Our target is a DUF1801 domain-containing protein from Bacteroidota, or possibly one domain of it. The site is a patch of strands and loops rich in tyrosines, with several lysines and a helix along its border.

Here is the target: MASSKPQTIDDYMAAFPQSTQQAMQVVRDTIHSALPGLEETISYAIPAFKSKGKCLVYFAGYKTHVGMYPVPTAHPALSKAYEGYKTSGKGAVQFPLNKKMPVALIKKTVKLMYVEQLQKLKG

And here is our starting design, a 69-residue minibinder: REPTEEDLRRHRELRDEAEQLPIIGFDIIRDAIEDGYSGEELAEVIRNVIEPFEDFLEKLRRFRERLRQ

Backbone model:
């Protein structure tokens, strides 16, 4: 029973329909644009991005959406923007595949996540 | 005997990881369920979530072993 866990984000995305791959590529590119220098990895068998040895943000493809984790959707700077999205209330957000990926919102989100991670590291 | 600075740093790292594991792992499972995954598809998602938990438990066991030396 050999593991088929993807080794790279490219390998992960290749298993999906082309339209889903395109949406995930937008999310991937947006994260890199917002935070240059993040290292790509795979964790939970899904794409993840590391900063200073710790995973900052994850995304995954599903049949009808792209999930992103751990999004602080309750944060005052983000909560209104995420009202139109399905969320877990604990840090999951669903971006429907039948809509364009919200590039500006994703940039804002991951930059905030990075600032919060830096604050936690400083103590 | 006082804990070392390395002991305290390692404890904080493990605590932070433990706090995130169930949140991210179960959000992944929930997303799959809400998107209609079931049977073998869902079982595979869960299998992939189990692995990080197993890795965490091993880290915790290693920390305990180091403290006993």
């Amino acid at each position: 029973m050999a593991s088929s866990k993807p080794q790279t984000i490219d390998d992960y995305m290749a298993a999906f329909p082309q339209s889903t791959q395109q949406a995930m590529q937008v999310v991937r590119d947006t994260i890199h644009s917002a935070l240059p220098g993040l290292e790509e990895t795979i964790s939970y068998a899904i794409p993840a991005f590391k900063s200073k040895g710790k995973c900052l943000v994850y995304f995954a493809g599903y049949k009808t959406h792209v999930g992103m984790y751990p999004v602080p959707t309750a944060h005052p700077a983000l909560s209104k923007a995420y009202e139109g999205y399905k969320t877990s209330g604990k840090g999951a957000v669903q971006f429907p595949l039948n809509k364009k990926m919200p590039v500006a919102l994703i940039k804002k989100t991951v930059k905030l996540m990075y600032v919060e991670q830096l604050q936690k590291l400083k103590g | 005997r006082e804990p070392t600075e390395e002991d305290l740093r390692r404890h904080r790292e493990l605590r932070d990881e433990a706090e995130q594991l169930p949140i991210i792992g179960f959000d992944i499972i929930r997303d799959a369920i809400e998107d209609g995954y079931s049977g073998e598809e869902l079982a595979e998602v869960i299998r992939n979530v189990i692995e990080p938990f197993e890795d965490f438990l091993e880290k915790l066991r290693r920390f305990r072993e180091r403290l006993r030396q």

Every structure and binding outcome you will meet comes from computation, with nothing measured. The binder lays its first helix across the site, with support from its second. Each candidate makes changes to the best design so far, the incumbent, and is compared with it.

## Candidate 1

According to the prediction, the I28V and E41R variant binds worse than the incumbent. On the binder's first helix, Ile28 packs against target Tyr44, Ile46 and Tyr69, while the shorter valine reaches only Tyr69. On the second helix, arginine forfeits Glu41's salt bridge to target Lys63. Either loss could matter.

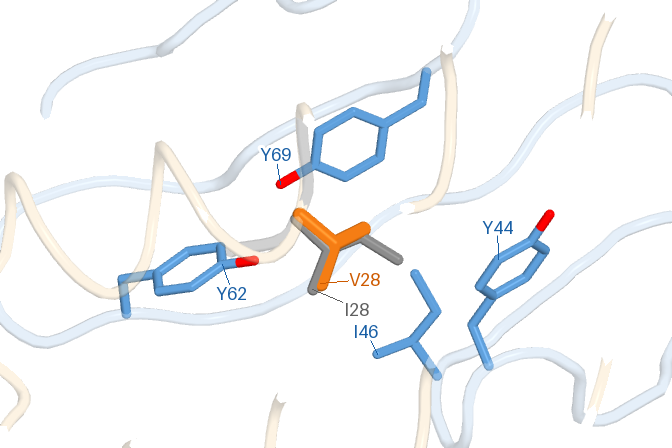
I28V beside target Tyr44, Ile46, Tyr62 and Tyr69, with the old side chain gray, the new one orange and target residues blue. In every panel, a dashed line is a polar contact in that particular model; some don't hold up in repeat predictions, and the text doesn't count them.

## Candidate 2

With D31Y and E41D, affinity will probably decrease. In the incumbent, the binder's Asp31 hydrogen-bonds to target Tyr69 and Gln94. Tyrosine brings a bulky ring to that spot, while aspartate shortens the acid facing target Lys63. The variant cannot be placed reliably, so its contacts offer no explanation.

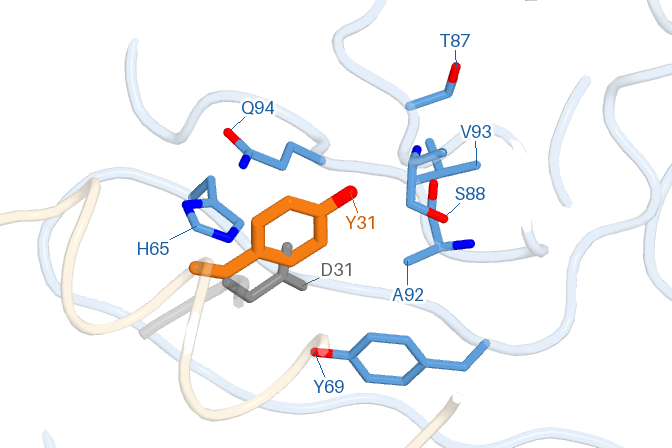
D31Y near target His65, Tyr69 and Gln94.

## Candidate 3

Predicted affinity for R30Y stays about the same. Arginine and tyrosine both rest against target Ser88, and nearby hydrogen bonds are lost and gained. This first-helix position seems not to need its charge. We keep the incumbent.

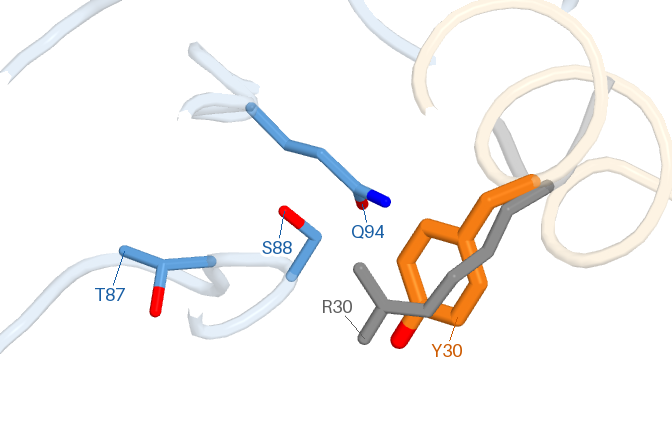
R30Y with target Thr87, Ser88 and Gln94.

## Candidate 4

Swapping in D27Q and I28N is expected to weaken binding. The binder's Gln27 loses the aspartate's hydrogen bond to the backbone of target Ala92. Its Asn28 forms side-chain hydrogen bonds to target Tyr62 and Tyr69, but gives up isoleucine's packing. Polar contacts may be poor compensation on such a hydrophobic patch.

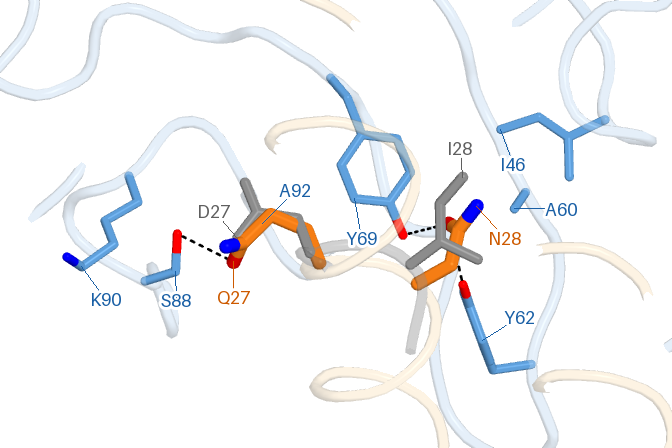
D27Q and I28N among target Ile46, Tyr62, Tyr69, Ser88 and Ala92.

## Candidate 5

The binder bearing I28R and D31Y underperforms the incumbent in the prediction. Its Arg28 still lies against target Ile46 and Tyr69, but meets Tyr44 only through a backbone hydrogen bond. Its Tyr31 reaches the backbone of target Ser88 and Ala92, abandoning the hydrogen bonds to Tyr69 and Gln94. The new contacts apparently cannot replace the old.

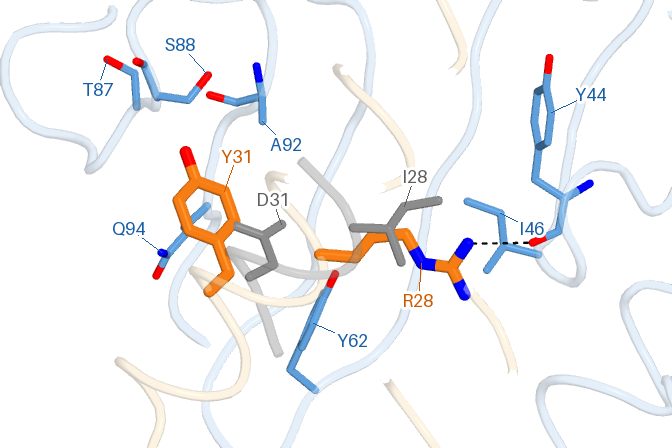
I28R and D31Y near target Tyr44, Ile46, Ser88, Ala92 and Gln94.

## Candidate 6

The D27S variant shows better predicted binding and becomes the incumbent. Serine drops the aspartate's hydrogen bonds to target Ser88 and Ala92, touching only Tyr69. Meanwhile, the binder's Ile24 gains packing on target Tyr69 and Pro70, and its Asp31 bonds to target His65. My reading is that a small, neutral side chain lets the helix settle more snugly.

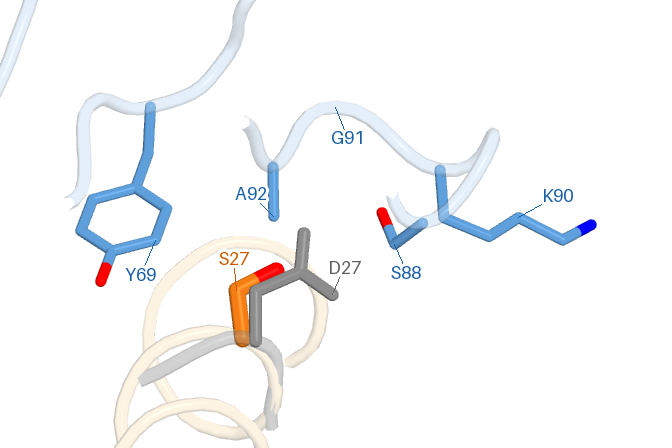
D27S beside target Tyr69, Ser88 and Ala92.

## Candidate 7

The prediction has the I24L and D31H variant binding less well than the incumbent. Leucine, branching farther from the backbone than isoleucine, loses target Pro70. Histidine keeps the hydrogen bond to target Tyr69 but loses those to His65 and Gln94. A compact carboxylate may suit these polar partners better than a ring.

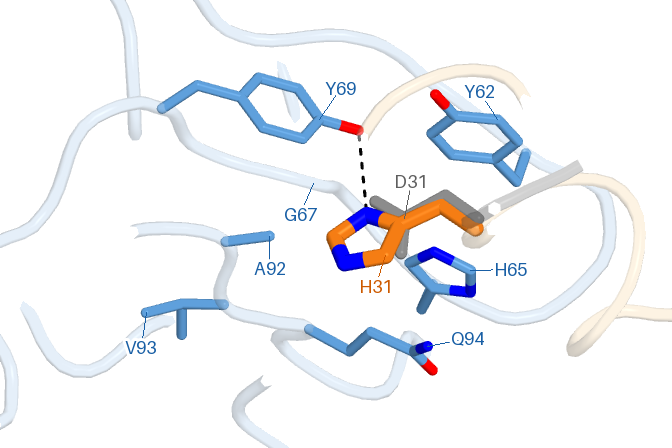
D31H among target Tyr62, His65, Tyr69 and Gln94.

## Candidate 8

Given E41W and N48I, both on the second helix, affinity will probably fall. Isoleucine touches target Ala45 just as asparagine does. Tryptophan finds no lasting partner, and the salt bridge to target Lys63 disappears. That bridge is my suspect, although the changes come together.

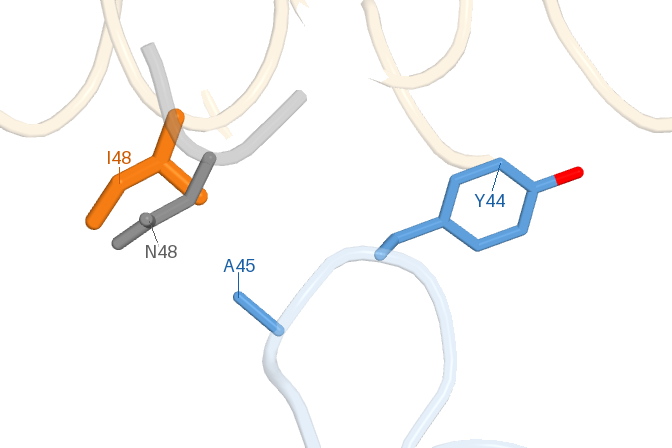
N48I next to target Tyr44 and Ala45.

## Candidate 9

Predicted affinity for the I24V and I28L variant goes down. The binder's Val24 keeps target Tyr44, Tyr58 and Pro70 but loses Tyr69, while its Leu28 has the same partners as isoleucine. Its Asp31 also lets go of target His65. These are modest differences, so fine shape may matter here.

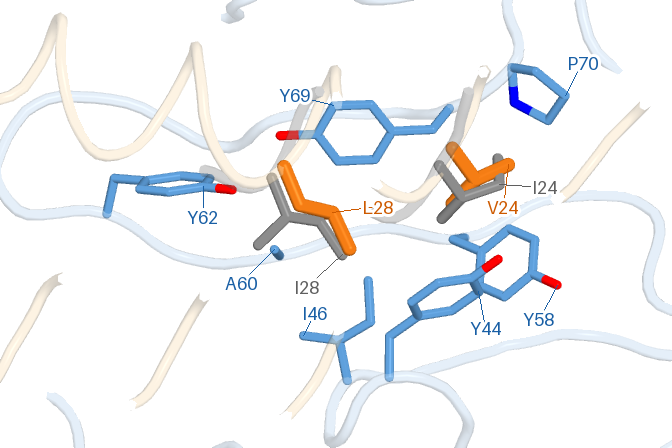
I24V and I28L against target Tyr44, Ile46, Tyr58, Tyr69 and Pro70.

## Candidate 10

Swapping in Q20R and L21N should, by the prediction, give a stronger binder, so we carry both forward. Where the binder's Leu21 simply packs on target Tyr44, asparagine hydrogen-bonds to it through both backbone and side chain. Like the glutamine before it, the binder's Arg20 only grazes the target, now around Cys55 and Leu56. The hydrogen bonds are a plausible cause, but neither change is tested alone.

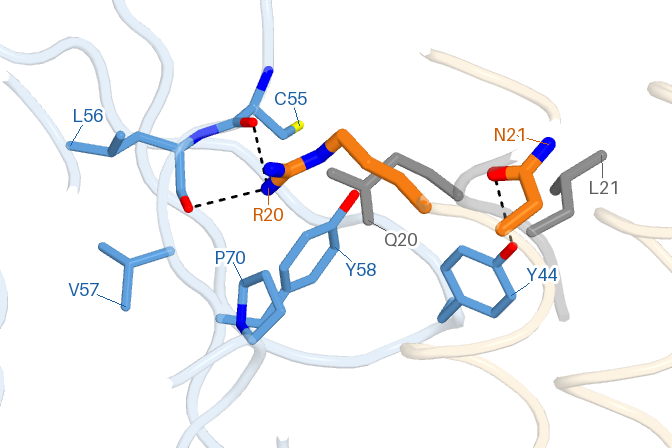
Q20R and L21N near target Tyr44, Cys55, Leu56 and Tyr58.

## Candidate 11

The binder bearing S27L and E34P is predicted to fall far short of the incumbent. No trustworthy complex emerges, so we must reason from chemistry. Leucine could crowd target Tyr69. Proline tends to disrupt a helix, and it cannot make the binder's Glu34 salt bridge to target Lys86 or its hydrogen bond to Gln94.

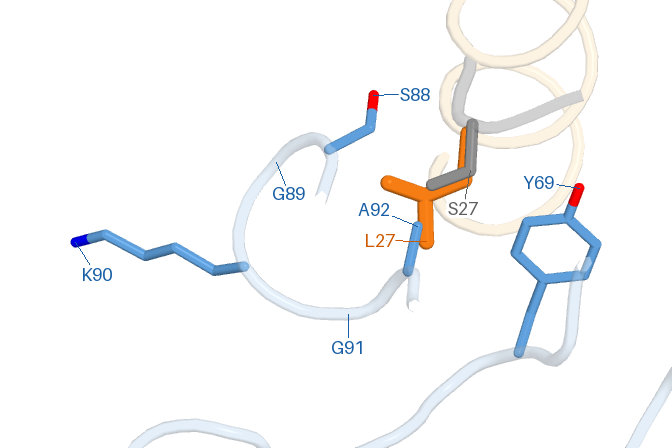
S27L by target Tyr69, Ser88 and Ala92.

## Candidate 12

The E34F variant shows poorer predicted binding. Phenylalanine still lies against target Lys86 and Gln94, but can form neither the salt bridge nor the hydrogen bond. Since this change comes alone, we have good reason to infer that this end of the helix benefits from charge and polarity.

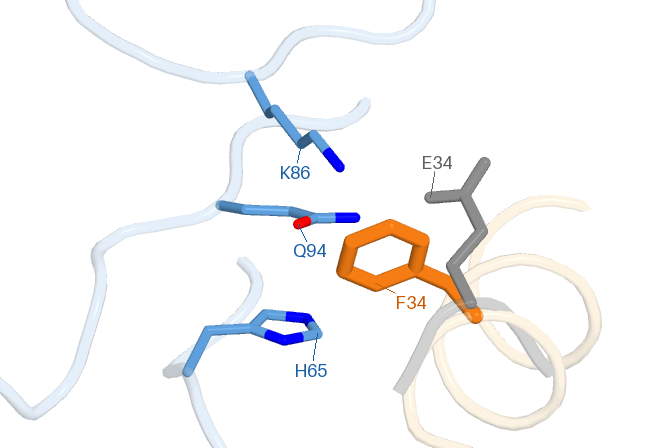
E34F with target His65, Lys86 and Gln94.

## Candidate 13

According to the prediction, the I24V and P52V variant binds better, and it takes over as incumbent. This time the binder's Val24 retains all of isoleucine's partners, including target Tyr69. Its Val52 packs on target Tyr44 as proline does, and may make the second helix more regular. Farther away, the binder's Arg12 gains target Leu121 and Lys122, while its Asp16 loses a salt bridge to target Lys54. Recall that I24V fares worse alongside I28L, so context seems to matter.

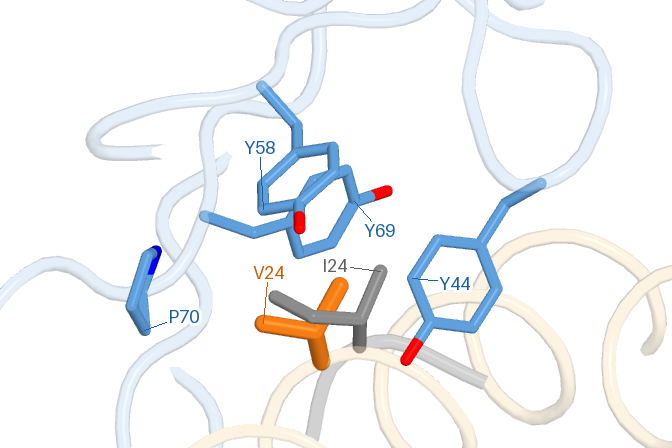
I24V against target Tyr44, Tyr58, Tyr69 and Pro70.

## Candidate 14

With G25V and S27W, affinity will probably drop sharply. The binder's Gly25 hardly meets target Tyr44, whereas valine presses on it. Tryptophan spreads beyond target Tyr69 to Pro70, Gly91 and Ala92. The binder shifts, and its Arg12 loses the target's helix. The added bulk may be prying the partners out of position.

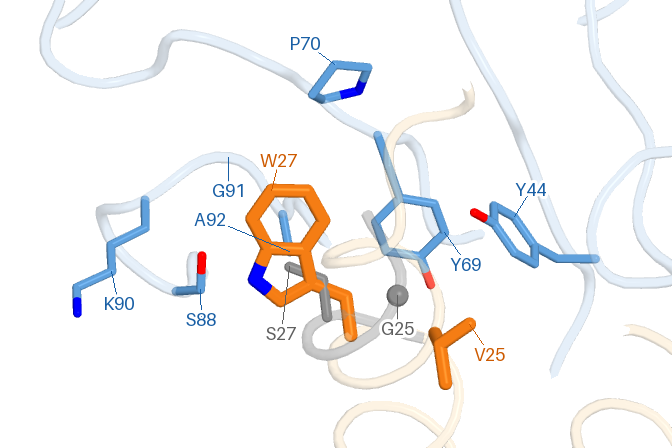
G25V and S27W near target Tyr44, Tyr69, Pro70 and Ala92.

## Candidate 15

Predicted affinity for the S27N and V49F variant goes down steeply. Asparagine adds hydrogen bonds to target Ser88 and the Lys90 backbone. On the second helix, phenylalanine replaces valine against target Tyr44. The binder's Arg12 loses its packing, but these contacts hardly explain so large a fall. Either bigger side chain might fit poorly.

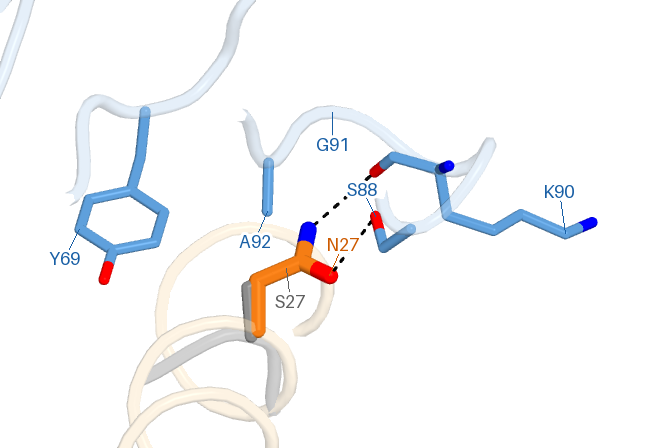
S27N beside target Tyr69, Ser88, Lys90 and Ala92.

## Candidate 16

Swapping in E19Y and G25L is expected to leave a much weaker binder. Tyrosine loses the salt bridge from the binder's Glu19 to target Lys120 and finds no stable replacement. Leucine pushes against target Tyr44, and again the binder's Arg12 disengages. Glycine may be valuable here for the room it leaves.

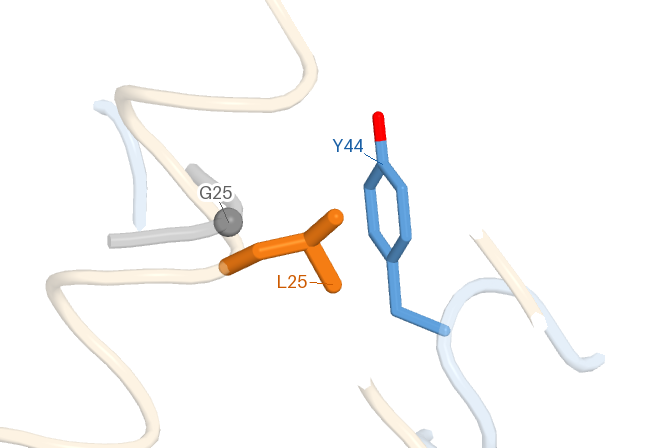
G25L against target Tyr44.

## Candidate 17

The binder bearing G25R and E44D is predicted to underperform the incumbent by a wide margin. Its Glu44, on the second helix, has no consistent target contact to lose, which turns suspicion toward a long arginine beside target Tyr44. Crowding would fit the other replacements of the binder's Gly25, but the modelled arrangement is too uncertain to confirm it.

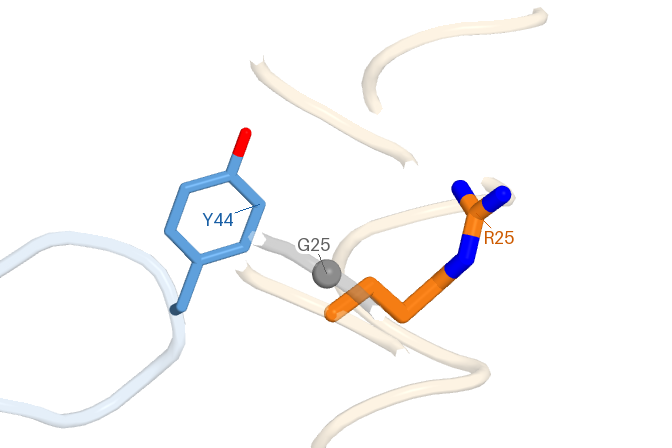
G25R beside target Tyr44.

## Candidate 18

The D16L and Y37F variant shows better predicted binding, and we adopt both changes. The binder's Asp16 now only packs on target Leu121. Leucine extends that contact to Gln117 and Lys120, and the binder's Arg20 gains a hydrogen bond to target Gln117. At binder loop position 37, neither ring holds a contact. Hydrophobic packing on the target's helix is the likelier explanation, though it is not isolated.

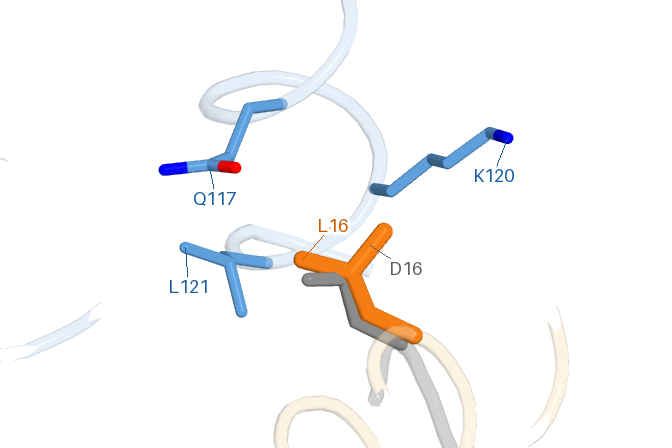
D16L with target Gln117, Lys120 and Leu121.

## Candidate 19

According to the prediction, the E44V and E51R variant binds about as well as the incumbent, which we retain. The binder's Glu44 brushes target Ser4, and its Glu51 forms a salt bridge with target Lys5. Neither replacement stays in contact, suggesting that these peripheral interactions contribute little.

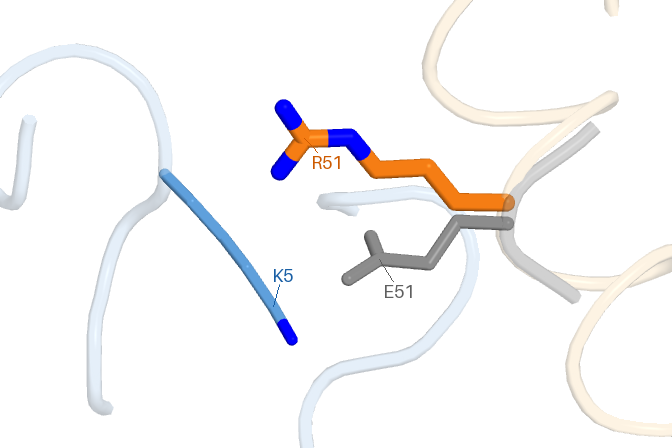
E51R near target Lys5.

## What the target wants

Candidate 18 is our best overall, predicted to bind far better than the start, with a confidently modelled interface. It carries D16L, Q20R, L21N, I24V, D27S, Y37F and P52V.

Here is its sequence: REPTEEDLRRHRELRLEAERNPIVGFSIIRDAIEDGFSGEELAEVIRNVIEVFEDFLEKLRRFRERLRQ

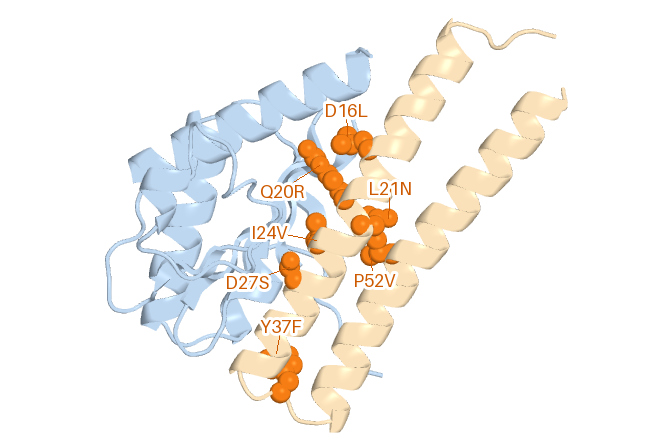
The final complex, with the target pale blue, the binder pale orange and side chains that differ from the start as orange spheres.

So what do the predictions favor? At the center, they favor compact, branched hydrophobic side chains. The binder's Val24 and Ile28 cover the patch around target Tyr44 and Tyr69, while its Val49 and Val52 support Tyr44 from the second helix. Between them, the binder does best with glycine at 25 and serine at 27.

Around that center, they favor matched polar partners: binder Asn21 with target Tyr44, binder Asp31 with target Tyr69 and Gln94, and binder Glu34 with target Lys86. Against the target's helix, the preferred binder combination is Leu16 flanked by Arg12, Glu19 and Arg20. Glutamate at binder position 41 also seems worth keeping, although its salt bridge is absent from the final model. Binder positions 30, 44 and 51 look more forgiving.

The predictions argue against bulk at binder positions 25 and 27, rings at 31 or 34, and replacing Ile28. Most of this evidence comes from paired changes, so the firmest lessons are the small serine at 27 and the glutamate at 34, each supported by a change made alone.